Student: An exposed helical phenylalanine stands out at this site on a gammaproteobacterial formate dehydrogenase, and a nanobody is modelled against it.

The target sequence, possibly a single domain: MSENELSHLIKMANQIASNIGIGSTEEDCVKKVVTHITAFWALPMRQKICANMEEFAEDLNPIATKALLEIQANLKAA

The starting nanobody: QVQLQESGGGLVQAGGSLRLSCAASGSTFRIDALGWYRQAPGKEREQVAGIYPGGGTNYADSVKGRFTISRDNDTVYLQMNSLKPEDTAVYYCAALVDILNEGGELGVYWGQGTQVTVSS

Predicted structure:
């Protein structure tokens, strides 16, 4: 996956986090983002973004960050 | 509890257009996300477009400017213009919903897929 693809994944994660939880608590919004990405993103996409989170930590909004940390933990437990 | 039914796929020549539809039905639910995904033979499934509460949208770079996602109530559409042979794939409608009569549990639903074939 190219660096342009990683940048695109970061942008998509932020967009999902900003849009999916309108009217919800932060906790519910994080849950919705985790469920969305886990269900709809292919495994290589999830692996790529989670493997590179530290490099792009400042580019992720707080809800996307919390959701991706949970997804990363789930990938390691698998 | 929620069913997704796609329609509008088919065979079209390059440069042509198709409009996909996906109707969500079932008992009480609230839609948190609707989207179109596609999978070509030998490739990973990819998001084509998504639409969210409040009207926010996103698109894969490969379709931006050619495809438009829209929503009318519980029906989502994908207008596909300037089609290319590389757009050939099975297209799936997908939804993330809040199932209101089950204590706010999130449900993940996929349609059965509709074939889009773009000939050169």
């Amino acid at each position: 996956m190219s660096e342009n693809e990683l940048s695109h994944l970061i942008k998509m994660a932020n967009q999902i986090a900003s849009n999916i939880g309108i009217g919800s608590t932060e906790e519910d919004c994080v849950k919705k983002v985790v469920t969305h990405i886990t269900a709809f993103w292919a495994l290589p996409m999830r692996q790529k973004i989670c493997a590179n989170m530290e490099e792009f930590a400042e580019d992720l909004n707080p809800i996307a960050t919390k959701a991706l940390l949970e997804i990363q933990a789930n990938l390691k437990a698998a | 509890q929620v069913q997704l039914q796609e329609s509008g796929g088919g065979l079209v020549q390059a440069g042509g257009s198709l409009r996909l539809s996906c109707a969500a039905s079932g008992s009480t639910f609230r839609i948190d996300a609707l989207g179109w995904y596609r999978q070509a033979p030998g490739k990973e499934r990819e998001q084509v477009a998504g639409i969210y509460p409040g009207g926010g949208t996103n698109y894969a770079d490969s379709v931006k400017g050619r495809f438009t996602i829209s929503r009318d109530n519980d029906t989502v559409y994908l207008q596909m213009n300037s089609l290319k042979p590389e757009d050939t794939a099975v297209y799936y409608c997908a939804a993330l919903v809040d199932i209101l009569n089950e204590g706010g549990e999130l449900g993940v639903y996929w349609g059965q897929g509709t074939q889009v074939t773009v000939s050169s």

Tutor: That residue is the target's Phe40, covered by the binder's Tyr37, Ala94, Leu96, Val108 and Trp110. Numbering is sequential along each chain, with no antibody scheme. Every structure and binding effect here is computed, not measured. Each design is compared with the template, the best so far.

Student: In the binder's CDR2, Tyr52 rests on the target's Ile16 and Asn19. Is Tyr52Ala tolerated without loss of affinity?

Tutor: No, much of the predicted affinity is lost, and no reliable pose emerges. A methyl group probably cannot fill the space the ring leaves.

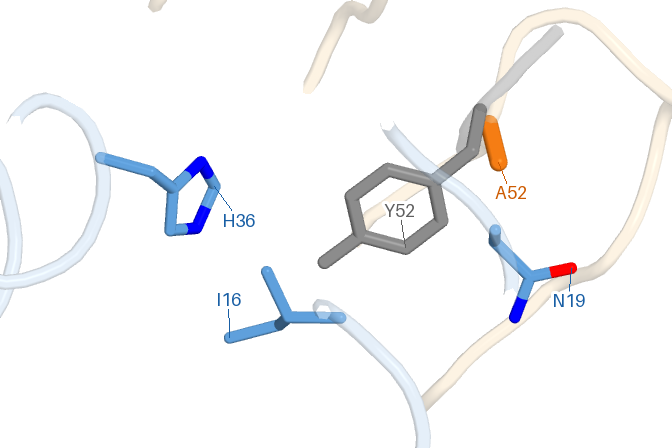
Tyr52Ala overlaid on the template's pose near Ile16, Asn19 and His36, with the old side chain gray, the new one orange and target residues blue. Dashes in these pictures mark polar contacts in a single prediction; some don't hold up in repeat predictions, and the text doesn't count them.

Student: Leu96 in CDR3 touches the target's Ile20, Thr35 and Phe40. What's the effect of Leu96His on binding?

Tutor: Negative, by prediction. The binder's placement becomes uncertain, perhaps because a rigid, polar ring suits this largely nonpolar spot poorly.

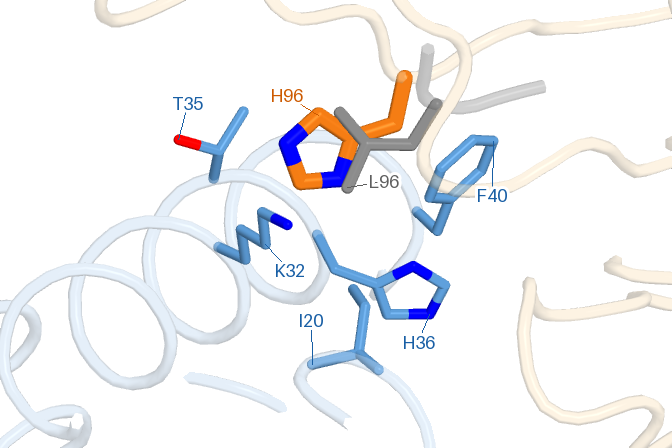
Leu96His with target residues Ile20, Lys32, Thr35, His36 and Phe40.

Student: What does Leu96Phe, against those same neighbours, do to affinity?

Tutor: It sharply reduces predicted affinity, again without a dependable pose. Since polar and nonpolar rings both suffer, leucine's size and shape seem to matter.

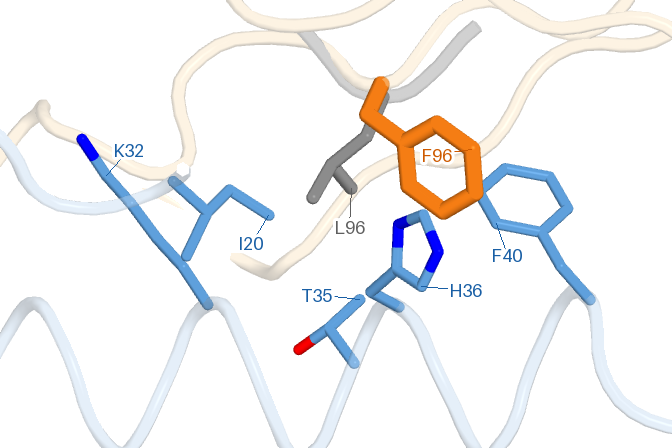
Leu96Phe overlaid on the template's pose near Ile20, Lys32, Thr35, His36 and Phe40.

Student: Val108 in CDR3 lies against the target's Ala39 and Phe40. Does Val108Tyr make the binder weaker?

Tutor: No, modelled binding is about unchanged. Tyrosine keeps the same partners, and the binder's Asp61 gains a hydrogen bond to the target's His8. There seems to be spare room here but little to gain, so valine stays.

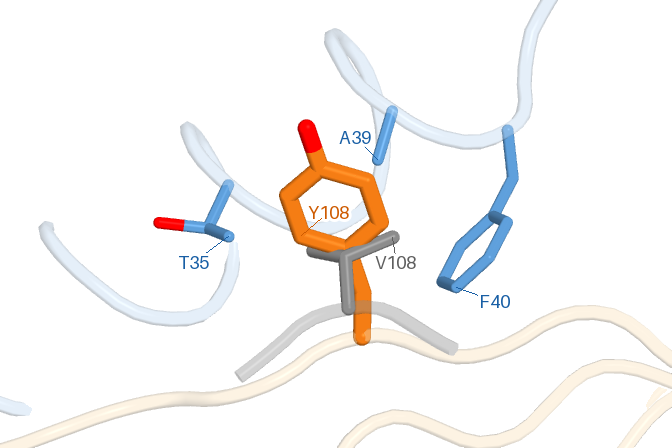
Val108Tyr with target residues Thr35, Ala39 and Phe40.

Student: Back at Tyr52, over the target's Ile16 and Asn19, is Tyr52Ser tolerated?

Tutor: No, predicted affinity falls a long way and the pose is unsettled. A hydroxyl on a short side chain is apparently no replacement for the ring.

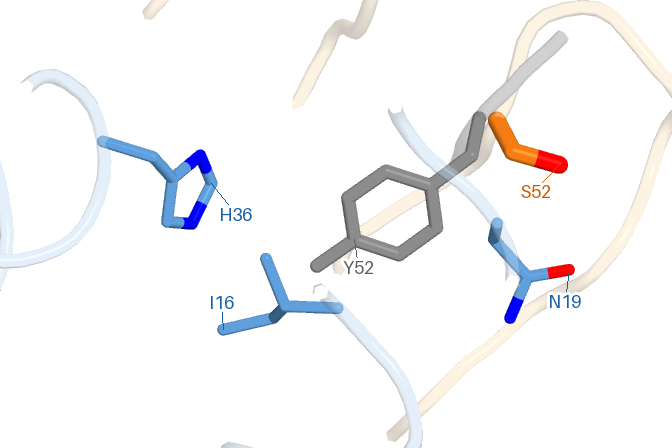
Tyr52Ser overlaid on the template's pose near Ile16, Asn19 and His36.

Student: Asp32 in CDR1 packs against the target's Lys32 and forms a salt bridge with it. What's the effect of Asp32Ile?

Tutor: Strongly negative in the model, with no trustworthy pose. Isoleucine cannot pair with lysine's positive charge, which likely helps position the loop.

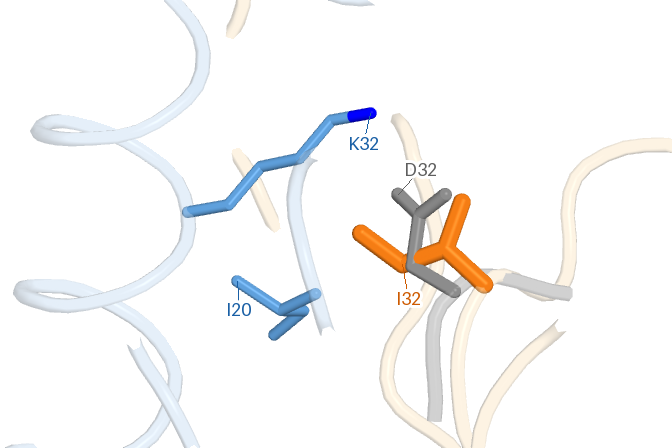
Asp32Ile overlaid on the template's pose near Ile20 and Lys32.

Student: Pro53 in CDR2 only grazes the target's Asn19 and Ile22. What does Pro53Val do to affinity?

Tutor: It raises predicted affinity, and this design becomes the template. Val53 nestles against the target's Ile20 and Ile22, and the binder's Gly54 gains a backbone-to-backbone hydrogen bond with Asn19, though Asp61 leaves the target's His8. Valine plausibly suits the isoleucines while freeing the backbone from proline's constraint.

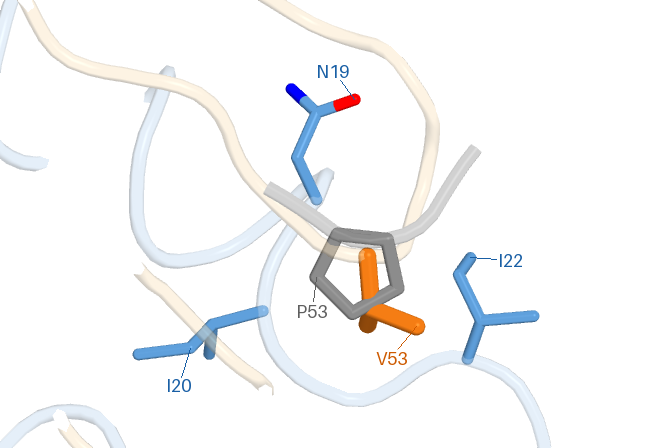
Pro53Val with target residues Asn19, Ile20 and Ile22.

Student: Gly107 in CDR3 has no lasting contact with the target. Does Gly107Ala weaken binding?

Tutor: Yes, it is predicted to be much weaker. Alanine makes no steady contact either, and the binder's Asn58 loses a hydrogen bond to the target's Gln15. Local contacts don't explain so large a drop; the loop may need a conformation that glycine adopts more easily.

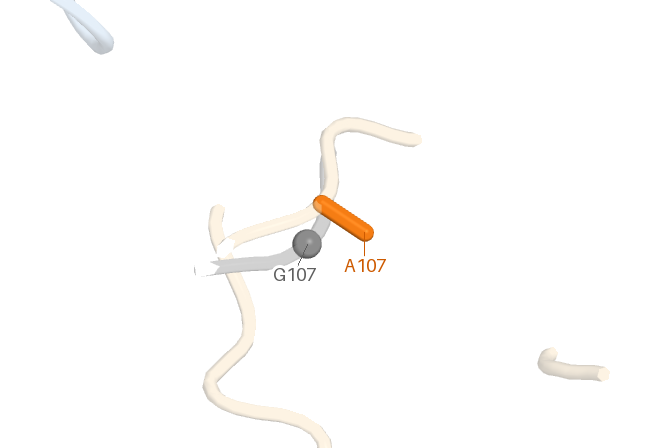
Gly107Ala, with no target residue near enough to draw.

Student: Is Tyr52Ile tolerated, replacing the ring on the target's Ile16 and Asn19 with a branched hydrophobic group?

Tutor: No, computed affinity drops steeply, and the binder finds no convincing placement. Hydrophobicity alone seems insufficient without the broad, flat ring.

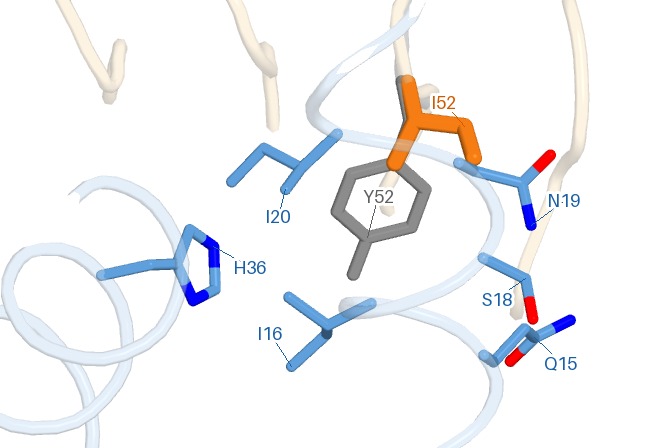
Tyr52Ile overlaid on the template's pose near Gln15, Ile16, Ser18, Asn19, Ile20 and His36.

Student: Ala33 in CDR1 sits against the target's Ile20. What's the effect of Ala33Ser?

Tutor: Strongly positive, by prediction, so it joins Val53 in the template. Ser33 keeps the Ile20 contact and adds a hydrogen bond to the target's His36. The hydroxyl probably satisfies that histidine while taking up very little extra space.

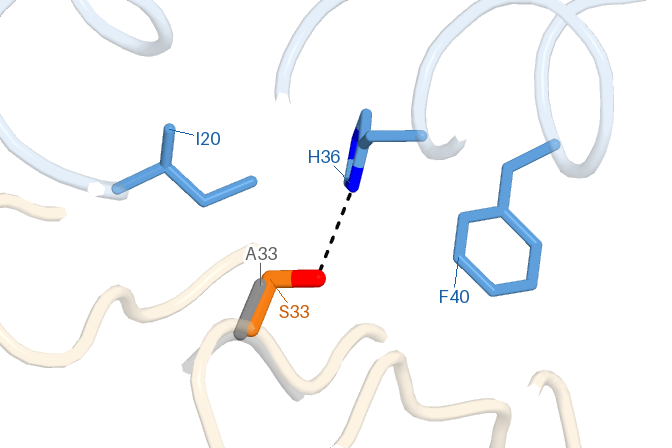
Ala33Ser with target residues Ile20, His36 and Phe40.

Student: Glu105 in CDR3 makes no steady contact with the target. What does Glu105Leu do to affinity?

Tutor: It leaves predicted affinity essentially alone. Leucine doesn't engage the target either, so the chemistry here seems to matter little. The template keeps glutamate.

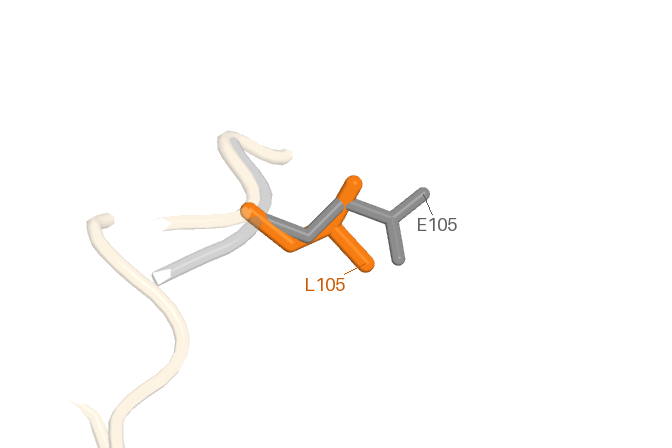
Glu105Leu, with no target residue within drawing range.

Student: Does Tyr52Leu, at the contact with the target's Ile16 and Asn19, make the binder weaker?

Tutor: Yes, far weaker in the model. Leucine does touch the target's Gln15, Ile16 and Asn19, but the binder's Gly56 loses its backbone hydrogen bond to Asn19. Leucine may reach the same surface without supporting the loop as tyrosine does.

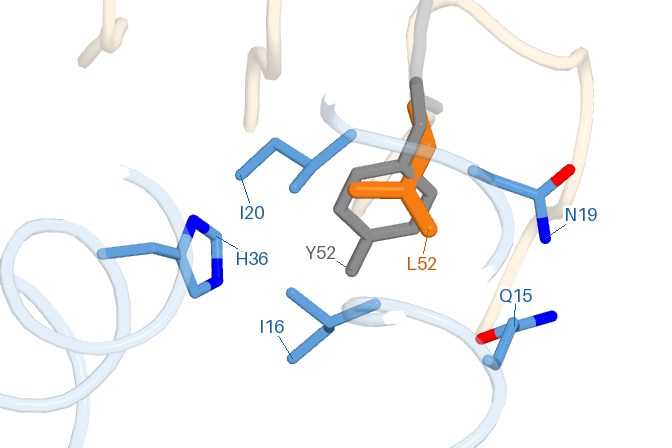
Tyr52Leu with target residues Gln15, Ile16, Asn19, Ile20 and His36.

Student: Ser33 touches the target's Ile20 and hydrogen-bonds to His36. Is Ser33His tolerated without loss of affinity?

Tutor: No, predicted affinity is lost. His33 keeps both interactions and also packs against His36, while the binder's Tyr52 reaches Ile20. But Val53 slips off Ile20, and Gly54 and Gly56 lose their backbone bonds to the target's Asn19. The larger side chain likely displaces CDR2.

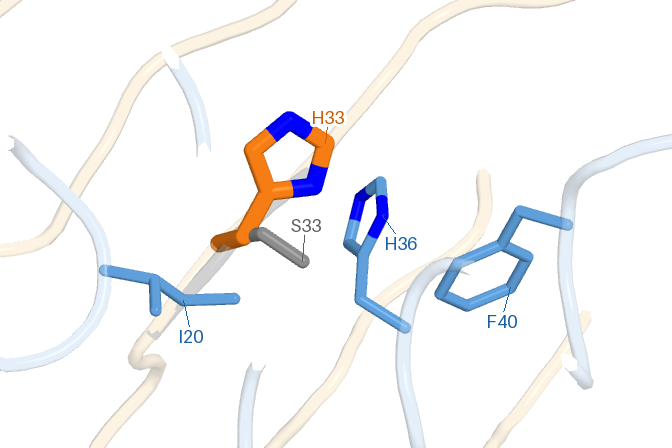
Ser33His with target residues Ile20, His36 and Phe40.

Student: Gly54 in CDR2 bonds backbone to backbone with the target's Asn19. What's the effect of Gly54Pro?

Tutor: The prediction is strongly negative. Proline touches the target's Ile22, but the Asn19 bonds from positions 54 and 56 disappear. The binder's Ser33 and Val53 leave Ile20, while Asp32 reaches it and Leu96 meets His36 and Phe40. Proline has no backbone NH and restricts the turn, which probably forces this rearrangement.

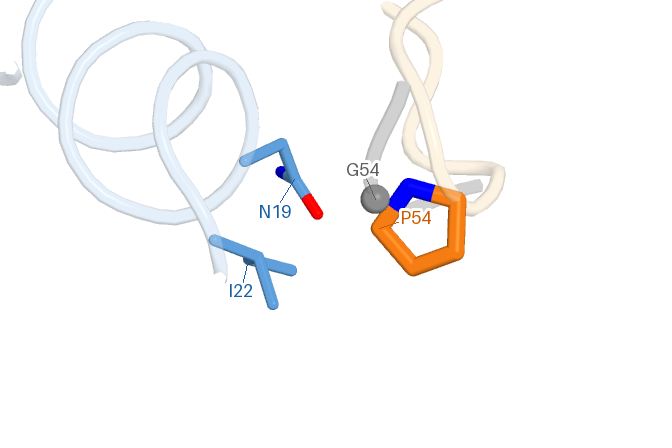
Gly54Pro with target residues Asn19 and Ile22.

Student: Gly56, in the same loop, makes a backbone hydrogen bond to the target's Asn19. What does Gly56Tyr do to affinity?

Tutor: It raises computed affinity and is carried into the template. Tyr56 keeps that bond and lays its ring against the target's Met12, Gln15 and Asn19. The binder's Tyr52 now packs against and hydrogen-bonds to His36, although Thr57 loses a backbone bond to Gln15 and Asn58 leaves Met12. Covering more of the helix presumably outweighs those losses.

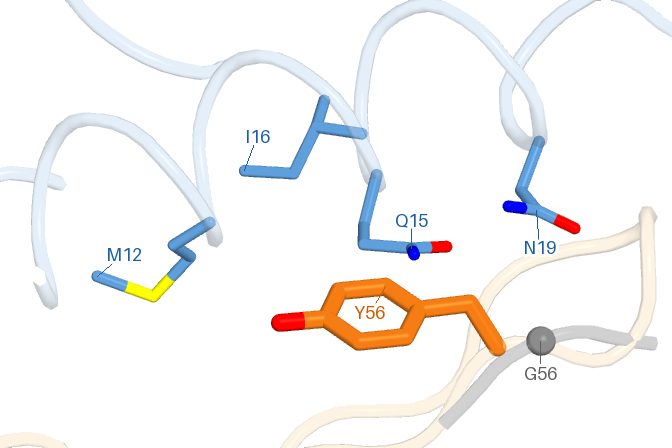
Gly56Tyr with target residues Met12, Gln15, Ile16 and Asn19.

Student: Leu106 in CDR3 leans on the target's Lys32. Does Leu106Gln weaken binding?

Tutor: Yes, greatly in the prediction, and the pose becomes unreliable. Leucine probably covers the hydrocarbon stem of the lysine, a job that suits a polar amide poorly.

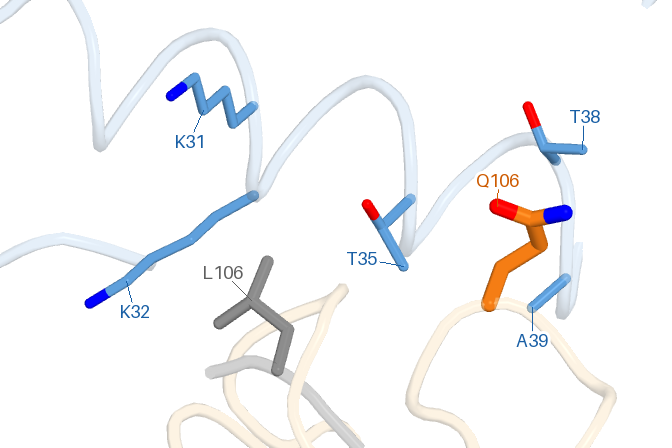
Leu106Gln overlaid on the template's pose near Lys31, Lys32, Thr35, Thr38 and Ala39.

Student: Tyr52 now touches the target's Ile16, Asn19, Ile20 and His36, and hydrogen-bonds to that histidine. Is Tyr52Leu tolerated in this template?

Tutor: No, the predicted loss is again large, this time without a credible pose. Leucine offers neither the ring nor its hydroxyl, and Tyr56 apparently cannot compensate.

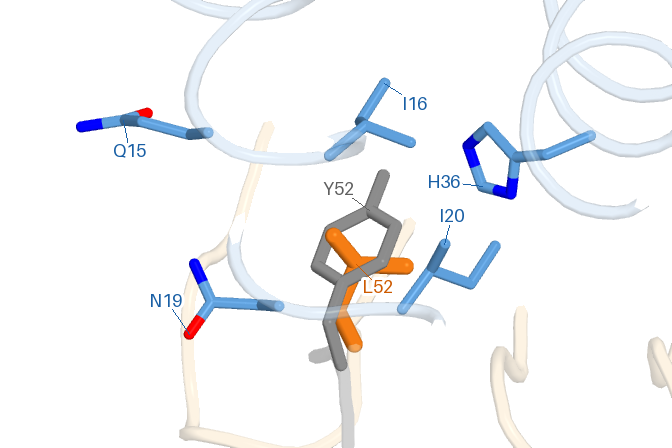
Tyr52Leu in the Tyr56 template, with target residues Gln15, Ile16, Asn19, Ile20 and His36.

Student: And what's the effect of Leu106Lys, at the contact with the target's Lys32?

Tutor: Strongly negative in the model, with no settled placement. Repulsion from the target's Lys31 and Lys32 may contribute, but neutral glutamine also fares badly, so losing leucine's nonpolar packing is the likelier shared cause.

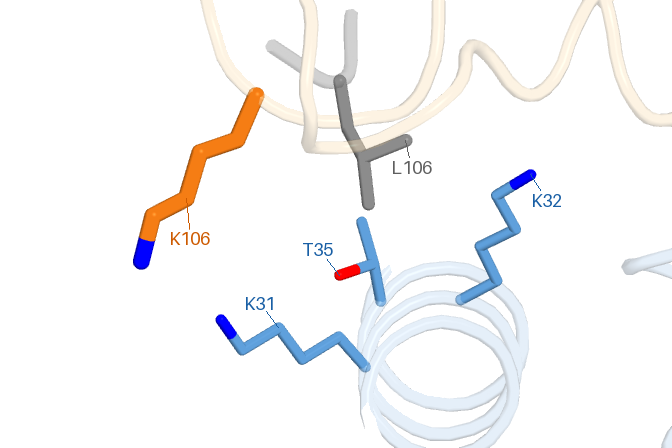
Leu106Lys overlaid on the template's pose near Lys31, Lys32 and Thr35.

Student: Which design is best overall?

Tutor: The one carrying Ala33Ser/Pro53Val/Gly56Tyr, with a confidently modelled interface and far better predicted binding than the start.

Its sequence: QVQLQESGGGLVQAGGSLRLSCAASGSTFRIDSLGWYRQAPGKEREQVAGIYVGGYTNYADSVKGRFTISRDNDTVYLQMNSLKPEDTAVYYCAALVDILNEGGELGVYWGQGTQVTVSS

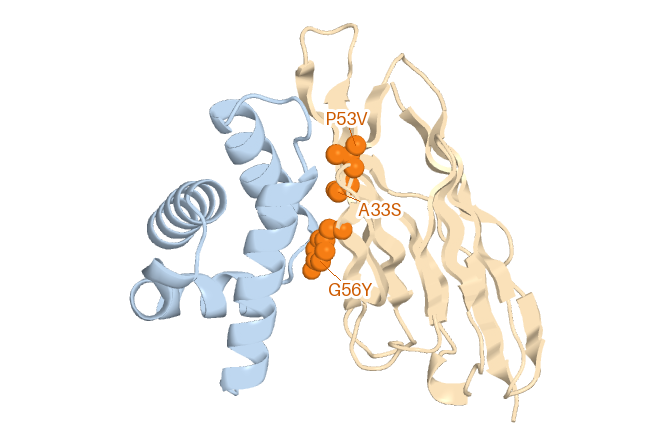
The final complex, with the target pale blue, the binder pale orange and the side chains that differ from the start as orange spheres.

Student: So what does this target want from a binder?

Tutor: The predictions favor close nonpolar packing secured by well-placed polar bonds. Along the target's stretch from Met12 to Ile22, they favor tyrosines at binder positions 52 and 56, valine at 53, and glycine at 54 for the backbone bond to Asn19. The target's His36 suits a small hydrogen-bonding serine at 33, alongside the hydroxyl of Tyr52.

The target's Lys32 is best met by both charge and packing: the binder's Asp32 and Asp98 form salt bridges, while Leu96 and Leu106 lie against it. Phe40 stays covered by the binder's Tyr37, Ala94, Val108 and Trp110, though of these only position 108 is varied.

Positions 105 and 108 accept the substitutions tried without predicted gain. The predictions argue against small or aliphatic replacements for Tyr52, rings at 96, bulk at 33, proline at 54, polar side chains at 106, removing the charge at 32, and replacing Gly107, even though it has no steady contact with the target.